# Designing a minibinder against an Algoriphagus lipocalin-like protein

The target is a lipocalin-like protein from Algoriphagus.

Target sequence: MKISFNLVLVVFLFSNRTCSQSINENLIGHWLYVGTEETKKGEIECPDLLVLNKNGNYSILNDCYGGDIENPIVEQGQWKFDPKENKILLTNRKFFGNYIFHDSVPILQLYVKMSTDKLLNICFDREECIIENYENILG

Starting binder sequence: MKIYDVKFRDENGELRQADIKAKDIEKFRNIVIQQYSRSARYKGIRRNFKLRAIIEPVGDKEYRVKLLIKFKDGERKEIILEVKEK

In silico complex, binder last:
């Protein structure tokens, strides 16, 4: 049956394309920080909101130390996903927040441990990974 | 919400200052713990320490907030924040 061989070829080609697109779509969102595995629910005071936009821009907002009362941005820049290492890169980082403790890491690497439409679990160090949990607030 | 003026001198002798909004001094303490932990996580040192903060009232609307850090190797560090409620 020649029809069965052609059908298998088409299915194989489409499967590869679907896998790559679903990873990027899961990362777009408004991600509320909810803590680590050791954090009790509701314990985080003034949690960060990480916004990953489809246009490749990111923002981090925080009501308690944001730079502006009406627009509490603490940080913004560009983001992209590295599928080889399964990580988010935050680049061209600009700081607007009222930080008493500041970092100077020029490119922040977020290693993705789990990504769904509702959950984003990352860590900042591949070898000593403490999982940081985020929840999508736009449901 | 109240505004807390926080100051400390870092290990290089440079004065660091910020204004942080918080409901009260206990919430302010939690926020500075969060900022320290965030900075440490970005630098990859979070797994090497435990962090405590002690609030010491030192005057009317004035506090000393002590961050006590214990590293995995047994080293200890103390950061003293001078805090004034505006």
């Amino acid at each position: 049956m020649k029809i069965s061989f052609n059908l298998v070829l088409v299915v194989f080609l489409f499967s590869n394309r679907t896998c790559s697109q679903s990873i990027n779509e899961n990362l777009i969102g408004h991600w509320l920080y909810v803590g680590t595995e050791e954090t009790k629910k509701g314990e985080i005071e003034c949690p960060d909101l990480l916004v990953l936009n489809k246009n490749g821009n990111y923002s981090i907002l925080n009501d308690c130390y944001g730079g502006d009362i009406e627009n509490p941005i603490v940080e913004q820049g560009q983001w992209k996903f590295d599928p080889k290492e399964n990580k988010i890169l935050l680049t061209n980082r600009k700081f607007f927040g009222n930080y008493i403790f500041h970092d100077s890491v020029p490119i922040l690497q977020l290693y993705v441990k789990m990504s769904t439409d509702k959950l984003l679990n990352i860590c900042f160090d591949r070898e000593e990974c403490i999982i940081e949990n985020y929840e999508n607030i736009l449901g | 919400m109240k505004i807390y003026d926080v100051k400390f001198r870092d290990e290089n002798g440079e004065l660091r200052q910020a204004d942080i909004k918080a409901k009260d001094i206990e919430k302010f303490r939690n926020i500075v713990i969060q900022q320290y932990s965030r900075s440490a996580r970005y630098k990859g040192i979070r797994r090497n320490f435990k962090l405590r903060a002690i609030i010491e009232p030192v005057g009317d609307k004035e506090y000393r907030v002590k961050l006590l850090i214990k590293f995995k190797d047994g080293e200890r560090k103390e950061i003293i924040l001078e805090v004034k409620e505006k």

All structures and binding effects described here are computed, not measured.

## The binder's strands and helix

The first mutant, F8Y, changes a residue in the binder's first strand that packs against target I100 and F101. Introduced into the starting design, it produces no net change in predicted binding. Tyrosine keeps the same partners, suggesting that the ring does the work here, and F8 stays.

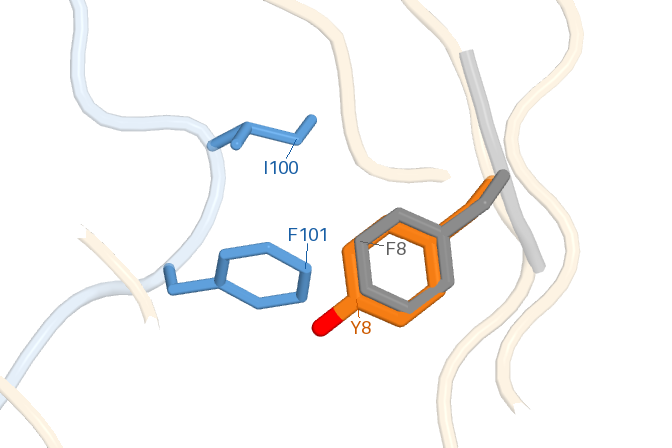
F8Y beside target I100 and F101, with the old side chain gray, the new one orange and target residues blue. In every panel, a dashed line is a polar contact in that particular model; the text goes by what most predictions agree on, which may be fewer bonds.

On the binder's helix, R38 forms salt bridges with target D48 and E75 and both hydrogen-bonds to and packs against Y99. The R38K mutant shows improved predicted binding. Lysine keeps the D48 bridge, gives up E75 and Y99, and hydrogen-bonds to target Y65, while binder I20 settles against target N98 and I100. The slimmer cation may let the surfaces fit more closely. This becomes the best design so far, and the following mutants carry K38.

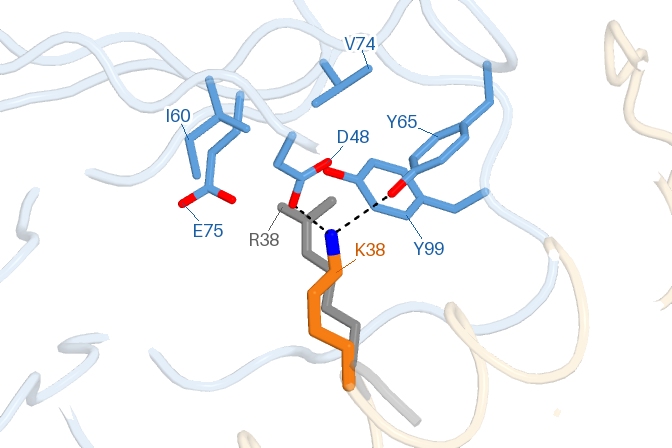
R38K among target D48, Y65, E75 and Y99.

D19E lengthens an acidic residue in the binder's second strand that only grazes target C64 and N98. With it, the modelled complex seems just as tightly bound. Glutamate is equally peripheral, so D19 stays.

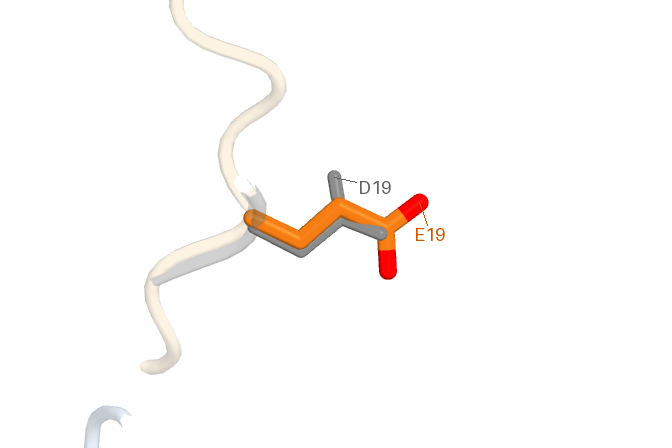
D19E, with no target residue close enough to draw.

I31Y replaces a helix isoleucine resting against target E45 and C64. The predicted consequence is weakened binding. Tyrosine also reaches target C46 and Y65, but binder Q35 loses its hydrogen bond to the target's I100 backbone and its packing on Y65. The ring probably gains its contacts at a neighbor's expense, and it is not kept.

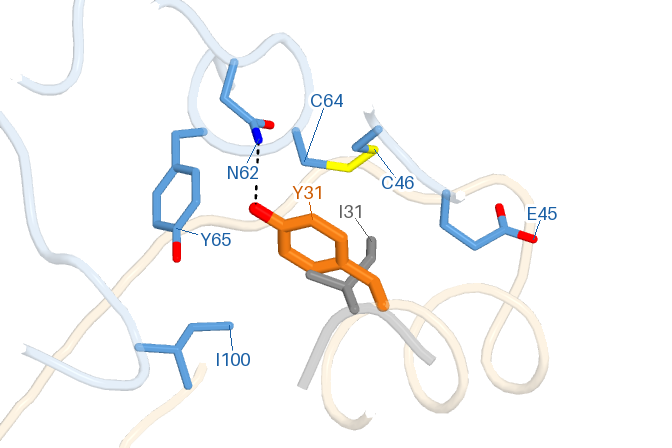
I31Y near target E45, C46, C64 and Y65.

R41Y alters a helix arginine that lies against target F124 and forms a salt bridge with E132. This binder is predicted to underperform the best design so far. Tyrosine still meets F124 but cannot pair with the acid as a cation does, which likely explains the loss. R41 stays.

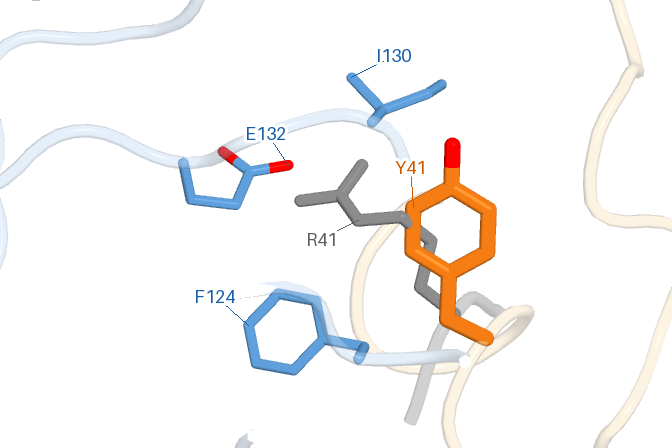
R41Y near target F124, I130 and E132.

## Around the target loop from N98 to F101

A18, in the binder's second strand, touches target N98. Were the binder to take on A18P, the expected result would be no change in binding. Proline extends the packing to target Y99 and I100, so a compact ring apparently fits, but it brings no advantage and is not adopted.

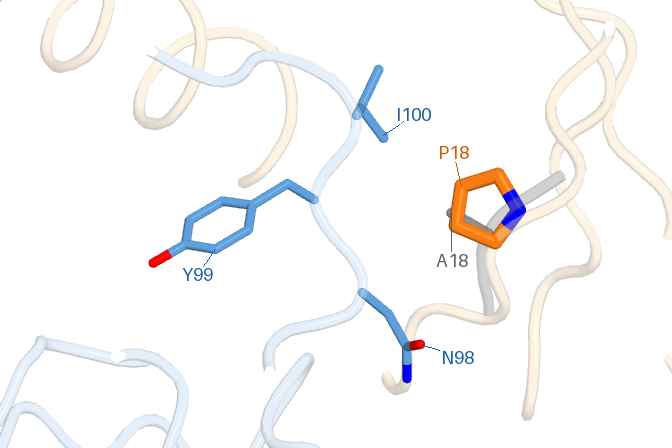
A18P against target N98, Y99 and I100.

V32T puts a hydroxyl on a helix residue that packs against target F101. Introduced into the best design so far, it leaves predicted binding about the same. Threonine only brushes target I100 and F101, suggesting that valine's contact is a minor one. V32 remains.

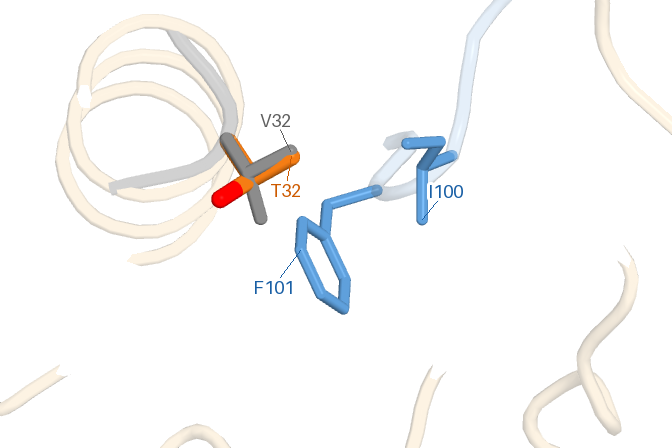
V32T near target I100 and F101.

A18G removes the binder methyl group that touches target N98. This mutant shows greatly reduced predicted binding and is discarded. Glycine makes no lasting contact with the target and may also loosen the strand. Since alanine and proline both serve, the position seems to need some nonpolar bulk or backbone restraint.

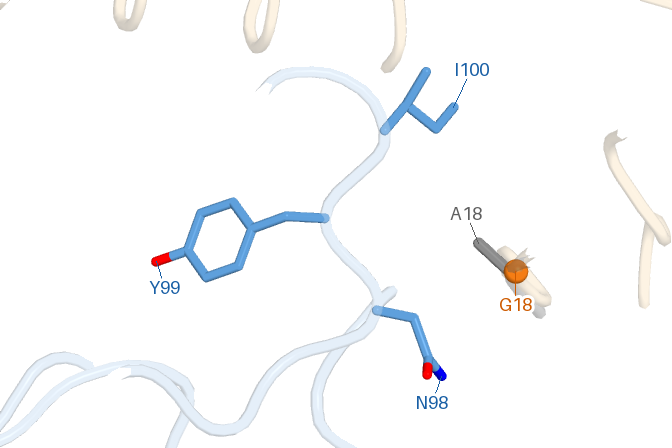
A18G beside target N98, Y99 and I100.

Q35I replaces a helix glutamine that packs on target Y65 and hydrogen-bonds to the backbone of I100 and F101. With it, the modelled complex seems much more loosely bound. Isoleucine packs against Y65 and F101, but its side chain cannot hydrogen-bond. Binder S39 picks up a bond to the F101 backbone, apparently too little to compensate, so Q35 stays.

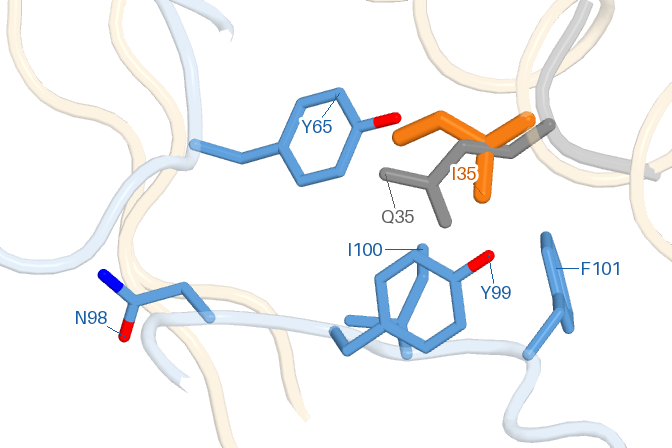
Q35I among target Y65, I100 and F101.

## Along the binder's helix

E26D shortens a binder residue that has no steady contact with the target. The predicted consequence is preserved binding. Aspartate makes no steady contact either, and E26 is retained.

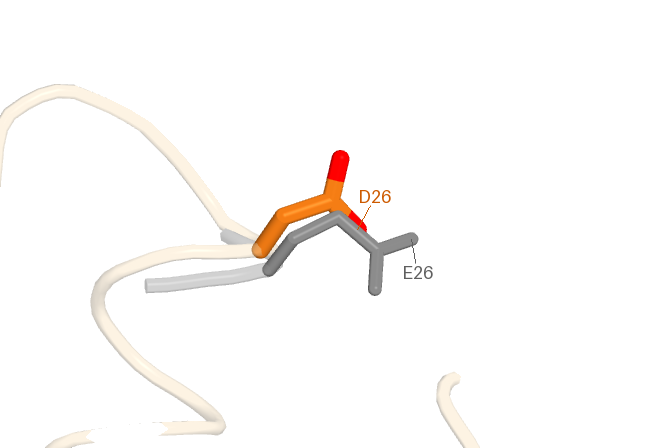
E26D, with no target residue near enough to show.

K27M removes the charge from a binder lysine lying against target E45. The mutant is predicted to perform like the best design so far. Methionine packs on E45 too, suggesting that a long side chain suffices without the charge. K27 stays.

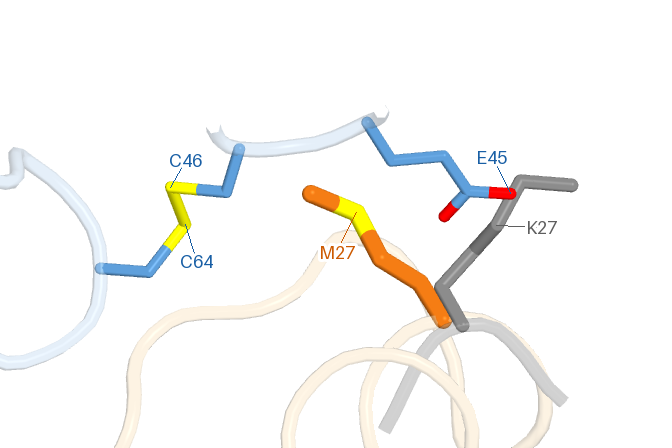
K27M near target E45, C46 and C64.

I31R puts a long cation in place of the binder isoleucine that meets target E45 and C64. The expected result is a large loss of binding. Arginine packs on target C64 and Y65 and makes a backbone hydrogen bond with Y65, but forms no salt bridge with E45. Binder K38 also loses its bond to Y65. The site probably accommodates this length and charge poorly, and the mutation is dropped.

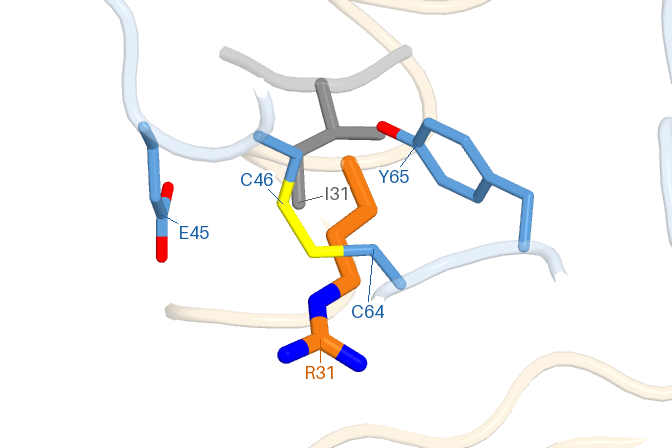
I31R near target E45, C64 and Y65.

S39F enlarges a binder serine that touches target F101. Introduced into the best design so far, it produces no net change in predicted binding. The ring reaches target H102 as well, while binder K43 loses contact with target D103. These changes may cancel, and S39 stays.

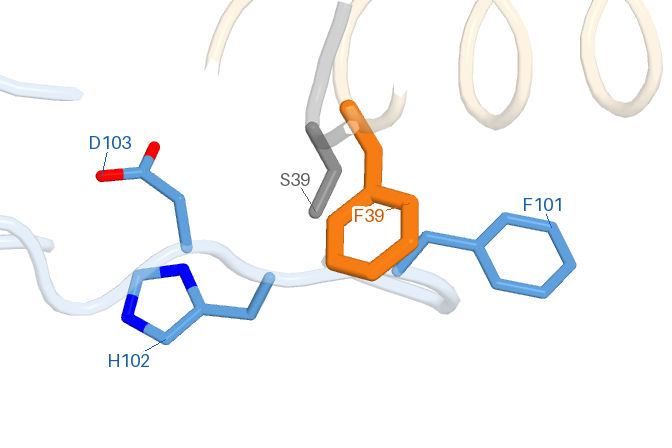
S39F beside target F101, H102 and D103.

## Facing target C64 and Y65

I31K places a flexible amine where the binder's isoleucine packs against target E45 and C64. This mutant shows sharply reduced predicted binding and is set aside. Its placement on the target is too uncertain for contacts to explain the result.

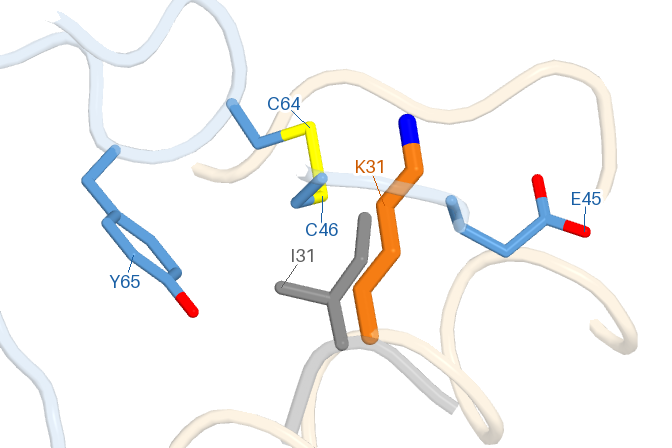
I31K with target E45, C46, C64 and Y65.

I31W swaps the same isoleucine, against target E45 and C64, for the largest aromatic side chain. With it, the modelled complex seems far more loosely bound. Tryptophan adds packing on target Y65 and I100, yet binder Q35 loses its hold on Y65 and the I100 backbone, as it does with I31Y. Every replacement tried here is longer or bulkier and fares worse, suggesting a snug site. I31 stays.

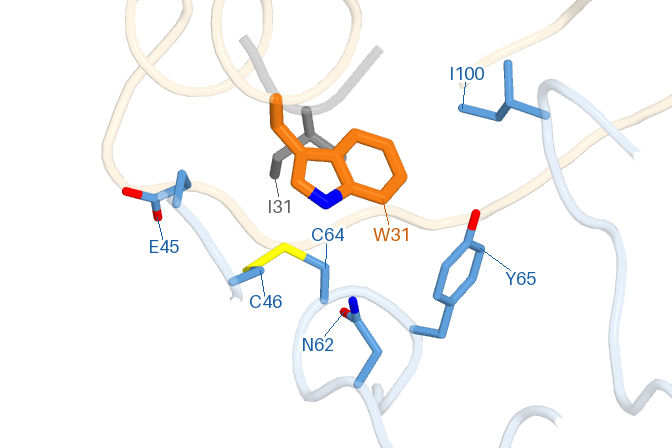
I31W among target E45, C64, Y65 and I100.

Q35Y substitutes a ring for the binder amide that rests on target Y65 and bonds to the I100 and F101 backbone. The predicted consequence is greatly weakened binding. Tyrosine packs on Y65 and F101 and hydrogen-bonds to target N62, but the backbone bonds vanish, as does the bond from binder K38 to Y65. A hydrogen bond elsewhere seems a poor substitute, and the mutation is not kept.

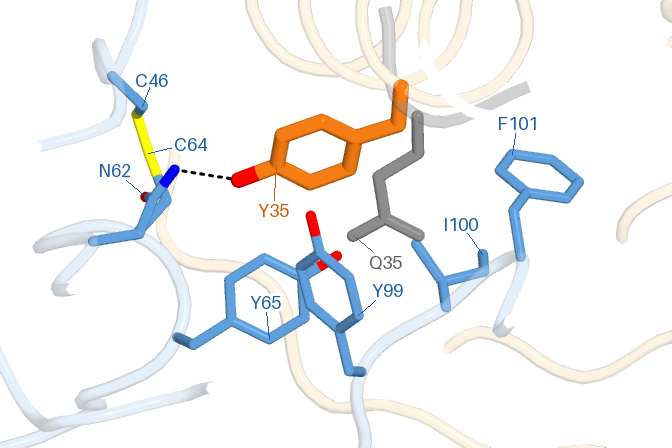
Q35Y near target N62, Y65, I100 and F101.

Q35R offers a longer, charged donor in place of that glutamine, with its Y65 packing and bonds to the target backbone. The mutant is predicted to fall far below the best design so far. Arginine forms a salt bridge with target D48 and packs on Y65, I100 and F101. Like isoleucine and tyrosine, however, it loses the backbone bonds, the likeliest common cause of these losses. Q35 stays.

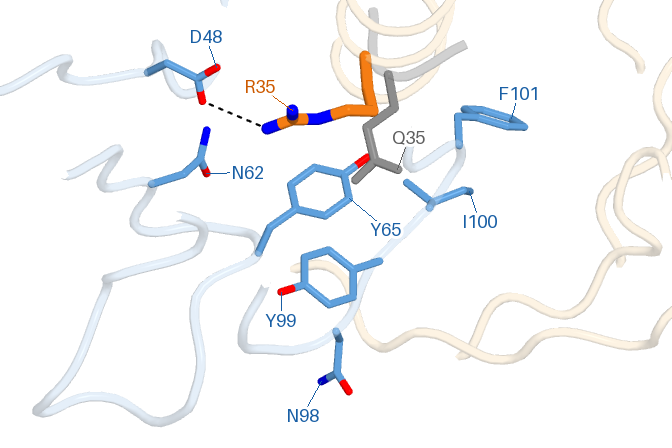
Q35R among target D48, Y65, I100 and F101.

## Around target F101 and D103

L81, in the binder's fifth strand, packs on target I100. Were the binder to take on L81F, the expected result would be a loss of binding. Phenylalanine also reaches target F101, but binder V6 loses I100, S39 loses F101, and Q35 loses its bond to the F101 backbone. The ring probably crowds an already filled patch, so L81 remains.

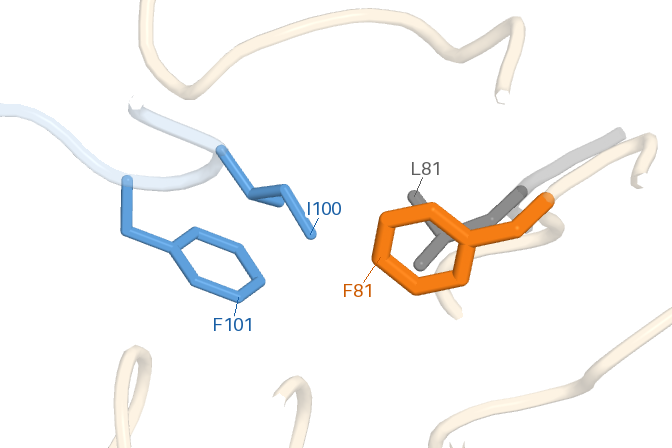
L81F against target I100 and F101.

Y42R changes a helix tyrosine that packs against target D103, L108 and F124. Introduced into the best design so far, it produces a gain in predicted binding. Arginine preserves that packing and adds salt bridges with target E75 and D103. These likely outweigh repulsion from the target's nearby R93, and the mutation is kept.

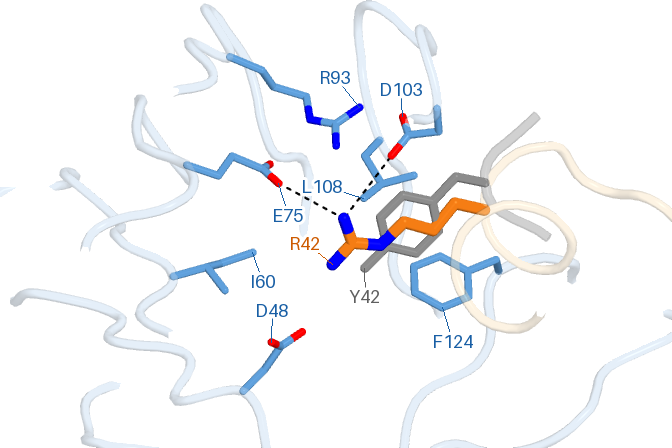
Y42R among target E75, R93, D103, L108 and F124.

## What this target wants from a binder

The best design overall is R38K/Y42R. It is predicted to bind far better than the starting design, with a confidently modelled interface.

Final binder sequence: MKIYDVKFRDENGELRQADIKAKDIEKFRNIVIQQYSKSARRKGIRRNFKLRAIIEPVGDKEYRVKLLIKFKDGERKEIILEVKEK

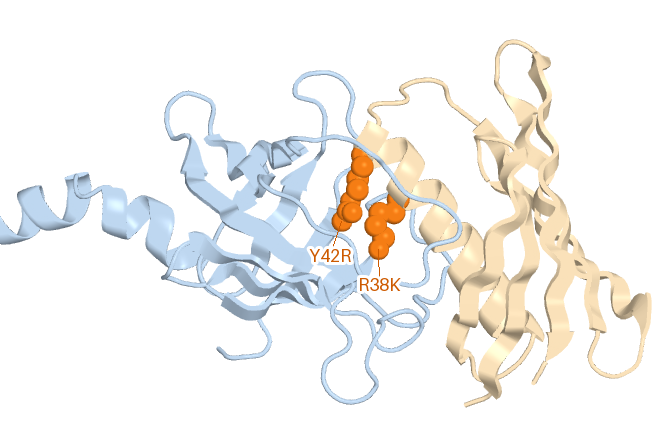
The final complex, with the target pale blue, the binder pale orange and the mutated side chains as orange spheres.

The predictions favor a close fit around the target's I100 and F101. Binder V6, F8, V32, Y36, L67, I79 and L81 pack around their side chains, while Q35 hydrogen-bonds to their backbone and is preferred over every replacement tried. Beside it, binder position 31 favors compact, nonpolar isoleucine against target E45, C64 and Y65. Position 18 accepts alanine or proline against target N98.

Farther along the binder's helix, the predictions favor cations matched to target acids: lysine at 38 for D48, arginine at 41 for E132, and arginine at 42 for E75 and D103. Binder positions 8, 19, 26, 27, 32 and 39 tolerate the mutations tried without a predicted gain.

The predictions argue against glycine at binder position 18, large rings or long cations at 31, replacing Q35, tyrosine at 41 and phenylalanine at 81. Extra contacts are no guarantee of better predicted binding, particularly when they cost Q35 its hydrogen bonds to the target backbone.